Mutations in a minibinder against a Methanosarcina HTH DNA-binding protein

The target was a helix-turn-helix (HTH) DNA-binding protein from Methanosarcina, or possibly one domain of it. Its site combined helices, strands and loops, and faced the two helices of a 68-residue minibinder.

Target sequence: MVSLTIEELEALRLVDIEGLRQEDAATRVGVPRRAFWEDLKAARMKVALALSTGKAIEIKGGNYIRIETADTNEDADKMLTREKEI

Starting binder: HDAINPTPAQEDVLQRALSPATKNFALIVRLKAKGVSKKSPAMRLLMRKLKRALRNAKRVMRKIKASQ

Co-folded model of the target and the binder:
Amino acid sequence: MVSLTIEELEALRLVDIEGLRQEDAATRVGVPRRAFWEDLKAARMKVALALSTGKAIEIKGGNYIRIETADTNEDADKMLTREKEI
Amino acid sequence: HDAINPTPAQEDVLQRALSPATKNFALIVRLKAKGVSKKSPAMRLLMRKLKRALRNAKRVMRKIKASQ
Repeated sequence: MVSLTIEELEALRLVDIEGLRQEDAATRVGVPRRAFWEDLKAARMKVALALSTGKAIEIKGGNYIRIETADTNEDADKMLTREKEI
Repeated sequence: HDAINPTPAQEDVLQRALSPATKNFALIVRLKAKGVSKKSPAMRLLMRKLKRALRNAKRVMRKIKASQ
């Protein structure tokens, strides 16, 4: 299981989902650009690693998100064998 | 024990690879929360994009690691 901090989740939301520039996002949350950049880097890496290894992503210290795409990604070779079933 | 130590240029490449993965992940989560079937055309497209983005990000990380 991989856990996102609230700061990491907010950085991800503002930049990768909402499309704000990193400078604008940092200003919005009221932190220095360097601190925001570290949160964004951590968020992206944590999500990518969790999805690539089939791990759940915990949010807000208790809720978690797990989607089949993470399992499908680990089973890529098996997926190729089973594409005809979908 | 750091897995990778990217140069500034490598960091830029890595972040460009990671961003689509996190974007498509978040869009998939939003559709699942709305009850959209994983078999719908929209969901299948996002799943395909996510898989491609994860494969690309893994490739970039391996190249950075190999350069260490």

All structures and binding effects described here were computed, not measured. Each step mutated the template, meaning the best binder so far.

Step 1 changed leucine 54 to threonine in the binder's second helix, where the leucine lay against target Ala48 and Leu51. The mutation seemed to leave predicted affinity lower. No reliable pose emerged, but a shorter, more polar side chain probably covered this nonpolar patch less well.

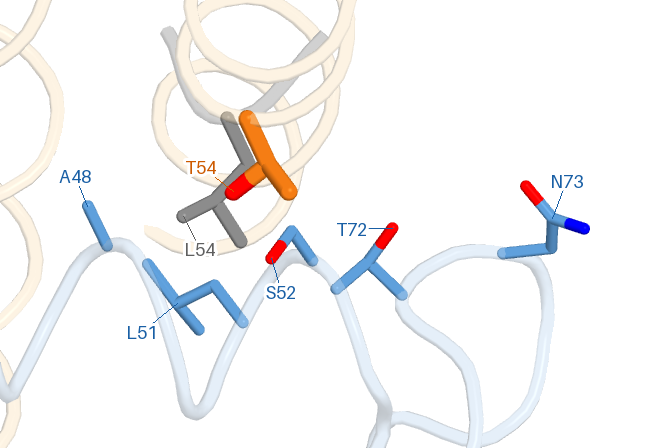
Leucine 54 to threonine near target Ala48 and Leu51, with the old side chain gray, the new one orange and target residues blue. Dashes in these pictures mark polar contacts in a single prediction; the description keeps to bonds found in a majority of the models.

Step 2 combined isoleucine 28 to arginine, in the first helix, with leucine 54 to lysine. Ile28 had touched target Ile67, and Leu54 target Ala48 and Leu51. Per the model, binding moved sharply downward from the template. The binder could not be placed with confidence. Charges likely suited these hydrophobic contacts poorly, though the two effects were not separated.

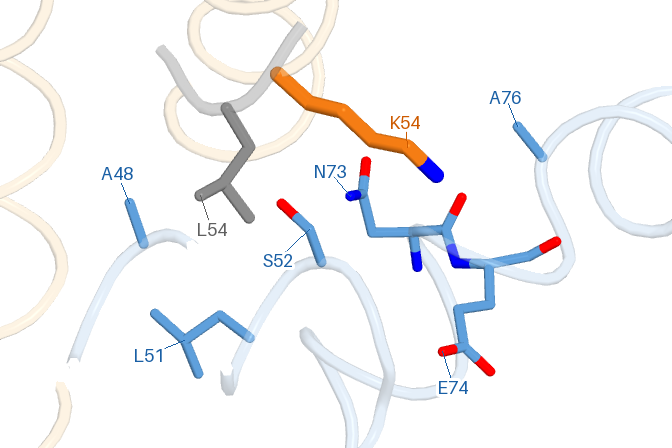
Leucine 54 to lysine, laid onto the template's pose, near target Ala48 and Leu51.

Step 3 changed lysine 38 to aspartate, at a loop position that only grazed target Glu68. The variant's computed affinity appeared about the same as the template's. Asp38 made no lasting contact, suggesting that charge mattered little here, and the template was kept.

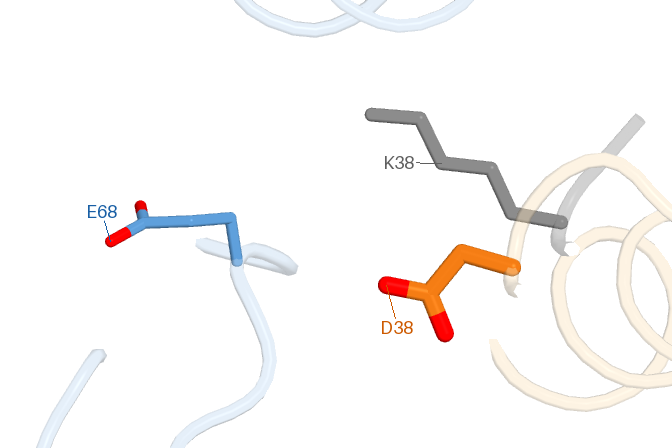
Lysine 38 to aspartate beside target Glu68.

Step 4 paired glutamate 11 to serine with phenylalanine 25 to tryptophan, both in the first helix. Glu11 had rested on target Trp37, and Phe25 among target Val47, Leu51, Ile57, Ile65 and Ile67. The complex was predicted to form far less readily. Its geometry was uncertain. The larger ring may have crowded the pocket, although shortening residue 11 could also have contributed.

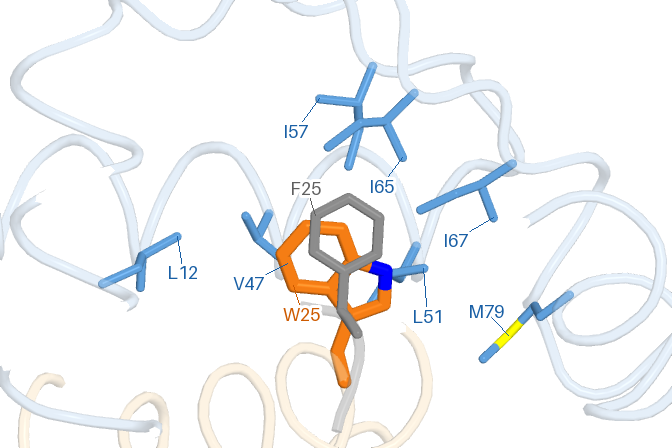
Phenylalanine 25 to tryptophan among target Val47, Leu51, Ile57, Ile65 and Ile67.

Step 5 changed arginine 44 to phenylalanine in the binder's second helix, where it had no stable target partner. Modelled recognition of the target roughly equalled the template's. The ring found no partner either, so its hydrophobic surface presumably went unused, and it was not retained.

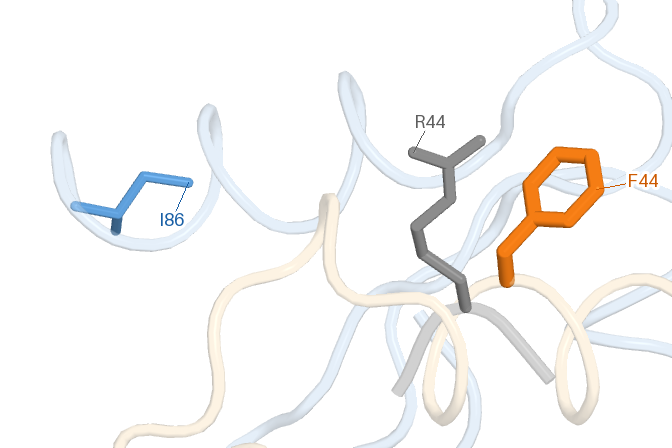
Binder arginine 44 to phenylalanine, shown with target Ile86.

Step 6 changed alanine 26 to leucine in the first helix, where the alanine touched target Ile17. This appeared to leave predicted affinity much higher, and the variant became the template. Leu26 reached target Leu12 as well as Ile17, probably filling nonpolar space that a methyl group left open. Binder Lys23 and Leu27 also gained contact with target Ile17, and binder Leu54 with target Thr69.

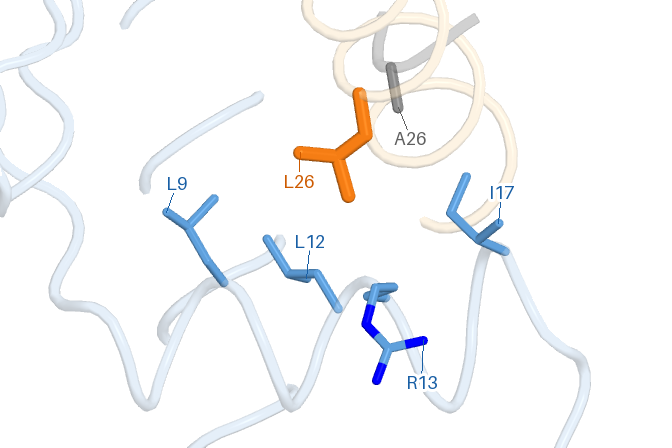
Alanine 26 to leucine near target Leu9, Leu12, Arg13 and Ile17.

Step 7 combined aspartate 2 to proline with glutamate 11 to aspartate. Asp2, in a loop, had no persistent contact, while Glu11 in this template lay against target Lys41. Per the model, binding moved upward, and both mutations entered the template. Asp11 formed a salt bridge with target Lys41, Pro2 stayed off the interface, and Leu54 lost its contact with target Thr69. The shorter acid may have placed its charge better, but a contribution from proline could not be excluded.

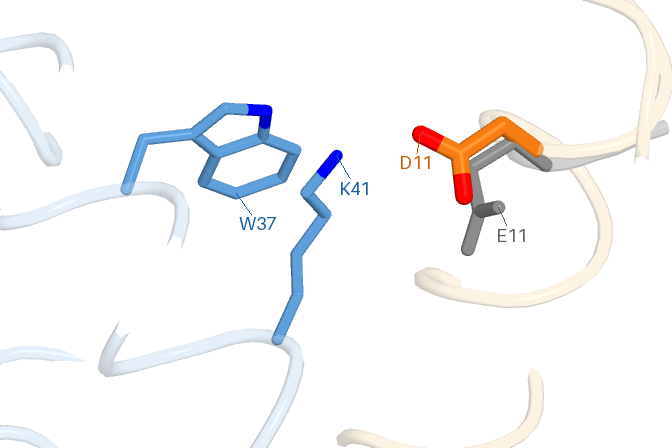
Glutamate 11 to aspartate beside target Trp37 and Lys41.

Step 8 paired serine 19 to asparagine with leucine 50 to glutamate. Ser19, in the first helix, had hydrogen-bonded to target Asp16, and Leu50, in the second, had covered target Leu51 and Ile67. The variant's computed affinity seemed far below the template's. No dependable pose resulted. Burying a carboxylate, disturbing the hydrogen bond, or both could have been responsible.

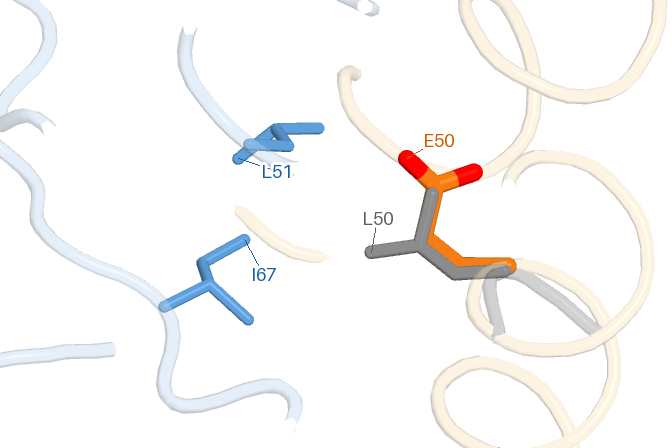
Leucine 50 to glutamate, laid onto the template's pose, near target Leu51 and Ile67.

Step 9 changed leucine 26 to glutamine, replacing the side chain that met target Leu12 and Ile17. The modelled complex formed much less readily. The binder adopted a different pose, in which Gln26 had no consistent contact. Glutamine is close to leucine in size, so its polar amide was the likely problem.

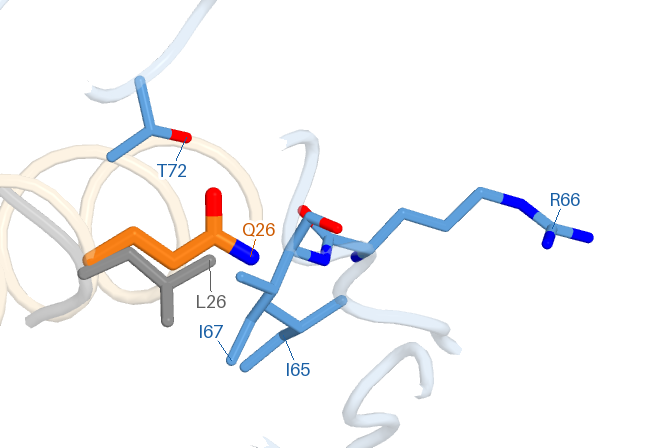
Leucine 26 to glutamine, with the old binder laid onto the new pose, near target Ile65, Arg66 and Ile67.

Step 10 changed leucine 26 to valine, at the same contact with target Leu12 and Ile17. Predicted recognition was poorer than in the template. Like the original alanine, Val26 touched target Ile17 but missed Leu12, suggesting that this position needed reach as well as hydrophobicity.

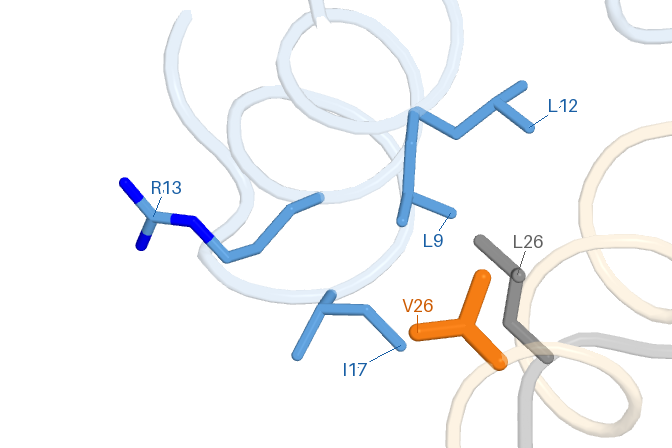
Leucine 26 to valine near target Leu12 and Ile17.

Step 11 changed lysine 32 to asparagine in the first helix, where the lysine leaned on target Ile86. This seemed to leave expected affinity about where it was, and the template stood. Asn32 lost the contact, while binder Ile28 gained target Leu80 and binder Met47 gained target Met79 and Leu80. Either these compensated or the original contact was worth little.

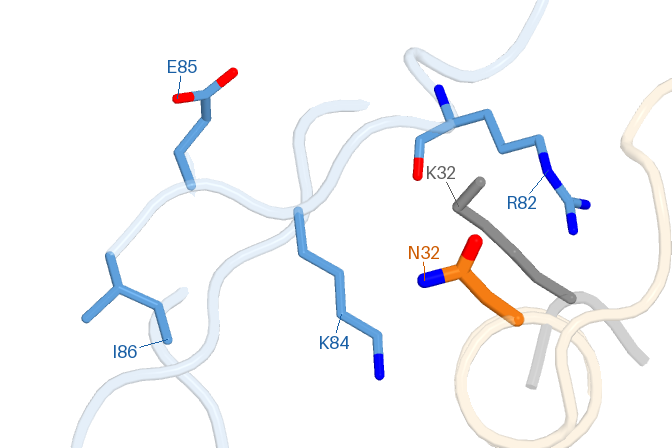
Lysine 32 to asparagine near target Glu85 and Ile86.

Step 12 combined serine 19 to arginine with isoleucine 28 to glutamate. The old residues had engaged target Asp16 and Ile67, respectively. Per the model, binding fell steeply relative to the template. The pose was unresolved. Arginine can pair with aspartate but may have been too long here, and glutamate plausibly made a poor partner for isoleucine.

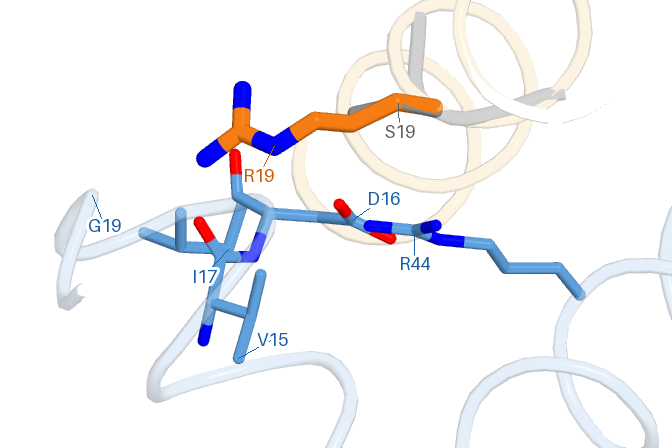
Serine 19 to arginine, laid onto the template's pose, near target Asp16 and Arg44.

Step 13 paired lysine 32 to methionine with lysine 65 to alanine. Lys32 had touched target Ile86, while Lys65, in the binder's second helix, had no regular partner. Computed affinity appeared essentially unchanged, and neither mutation was kept. Met32 met target Ile65, Ala65 remained free, and Leu54 regained target Thr69. As with asparagine, position 32 seemed tolerant.

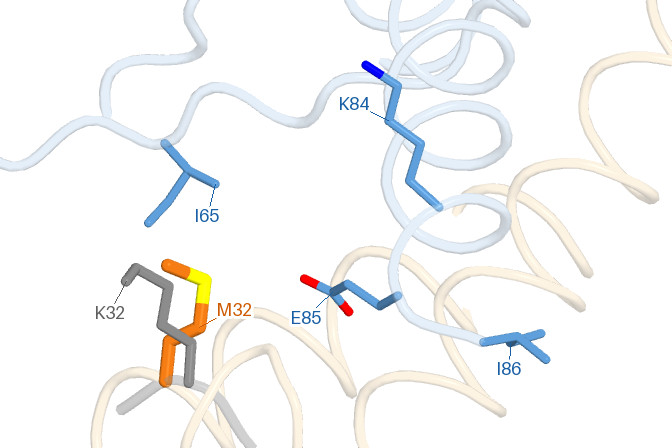
Lysine 32 to methionine near target Ile65 and Ile86.

Step 14 combined glutamine 15 to lysine with isoleucine 28 to phenylalanine. Gln15, in the first helix, had lain against target Trp37 and Lys41 and hydrogen-bonded to target Arg44, while Ile28 touched target Ile67. The complex was predicted to form far less readily. With no trustworthy pose, possible causes included repulsion between Lys15 and the basic target residues, and crowding by the new ring.

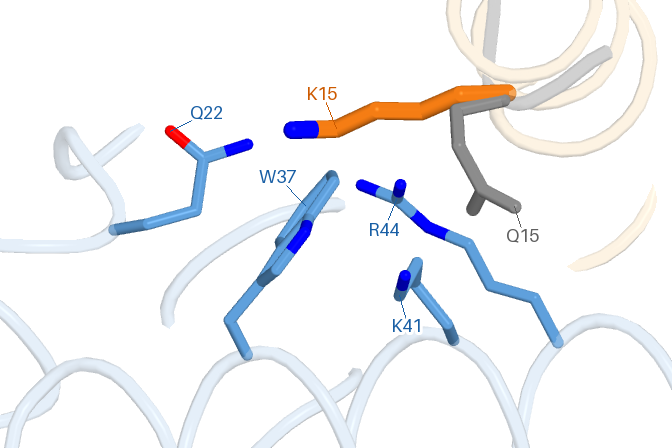
Glutamine 15 to lysine, laid onto the template's pose, near target Trp37, Lys41 and Arg44.

Step 15 paired glutamine 15 to arginine with serine 19 to alanine, replacing hydrogen-bond partners of target Arg44 and Asp16, respectively. Modelled recognition was much poorer than in the template. The binder's placement was unreliable. Arginine's side chain cannot accept a hydrogen bond as glutamine's does, and alanine lacks a hydroxyl, so both bonds were probably lost.

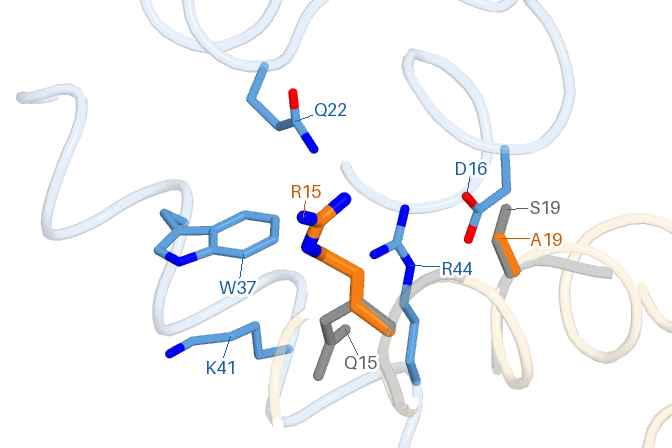
Glutamine 15 to arginine and serine 19 to alanine, laid onto the template's pose, near target Asp16, Lys41 and Arg44.

Step 16 combined proline 20 to glycine, in the first helix, with lysine 65 to alanine. Neither old residue had a steady hold on the target. The pair seemed to leave predicted affinity roughly where it was, and the template stayed. The new residues also lay off the interface, which probably explained the indifference.

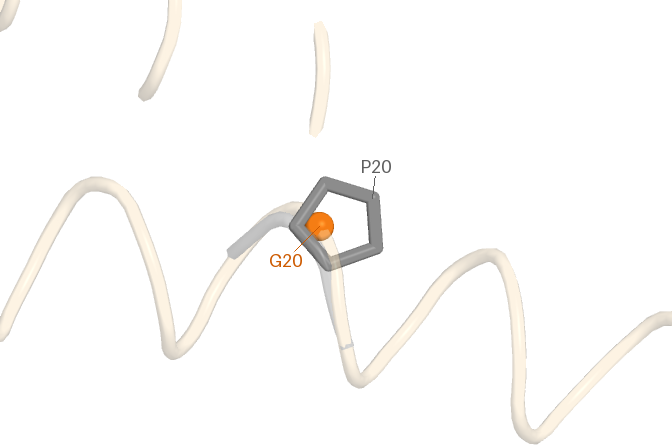
Proline 20 to glycine, with no target residue close enough to be drawn.

Step 17 changed lysine 23 to asparagine in the first helix, where the lysine lay across target Asp16 and Ile17. Per the model, binding moved downward. Asn23 hydrogen-bonded to the backbone of target Asp16 but no longer touched Ile17. The bond apparently did not repay the loss of lysine's long aliphatic chain, and perhaps of its charge near an acid.

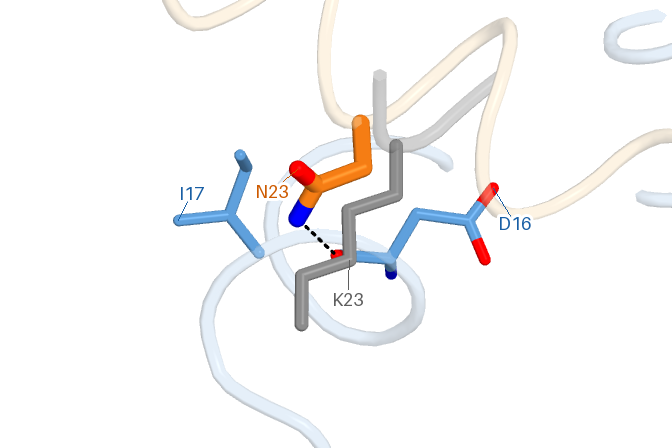
Lysine 23 to asparagine beside target Asp16 and Ile17.

Step 18 changed phenylalanine 25 to threonine. In this template the ring contacted target Val47, Leu51, Ile57 and Ile67. The variant's computed affinity seemed far lower than the template's. Thr25 kept only target Val47 and Leu51, probably leaving much of the hydrophobic pocket empty.

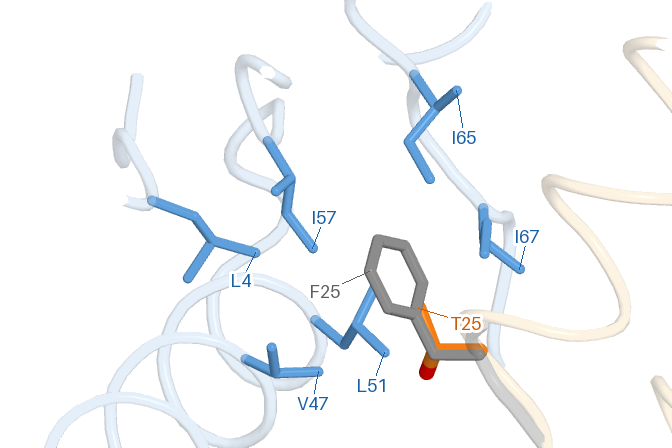
Phenylalanine 25 to threonine among target Val47, Leu51, Ile57 and Ile67.

The best design overall was the template from step 7, carrying aspartate 2 to proline, glutamate 11 to aspartate and alanine 26 to leucine. It was predicted to bind far better than the starting binder, through a confidently modelled interface.

Final binder: HPAINPTPAQDDVLQRALSPATKNFLLIVRLKAKGVSKKSPAMRLLMRKLKRALRNAKRVMRKIKASQ

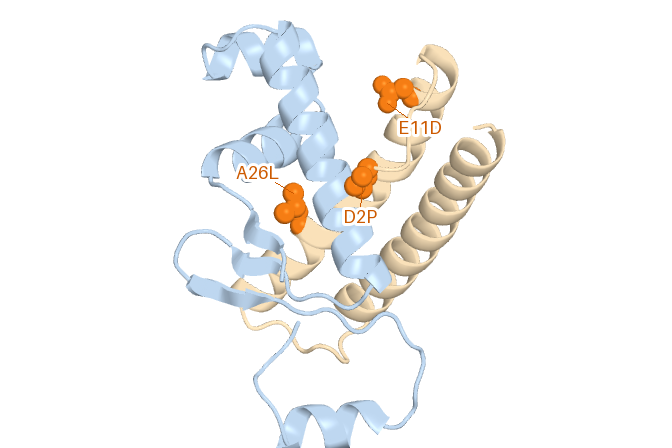
The final complex, with the target pale blue, the binder pale orange and side chains that differ from the start as orange spheres.

The predictions favored a hydrophobic binder face with closely matched side chains: leucine at 26, long enough to span target Leu12 and Ile17; phenylalanine at 25, reaching from target Val47 and Leu51 to Ile57 and Ile67; and leucine at 54, over target Ala48 and Leu51. Beside target Asp16 and Ile17, they preferred the long lysine at 23 to asparagine.

On evidence from paired mutations only, they also favored aliphatic Ile28 and Leu50 against target Ile67, and a row of polar binder residues: Asp11 for target Lys41, Gln15 for target Arg44, and Ser19 for target Asp16. Binder positions 20, 32, 38, 44 and 65 tolerated the substitutions tried. The changes to avoid, by these predictions, were shorter, polar or charged side chains on the hydrophobic face and, less certainly, added bulk at 25 or 28, positive charge at 15, and replacement of the small hydroxyl side chain at 19.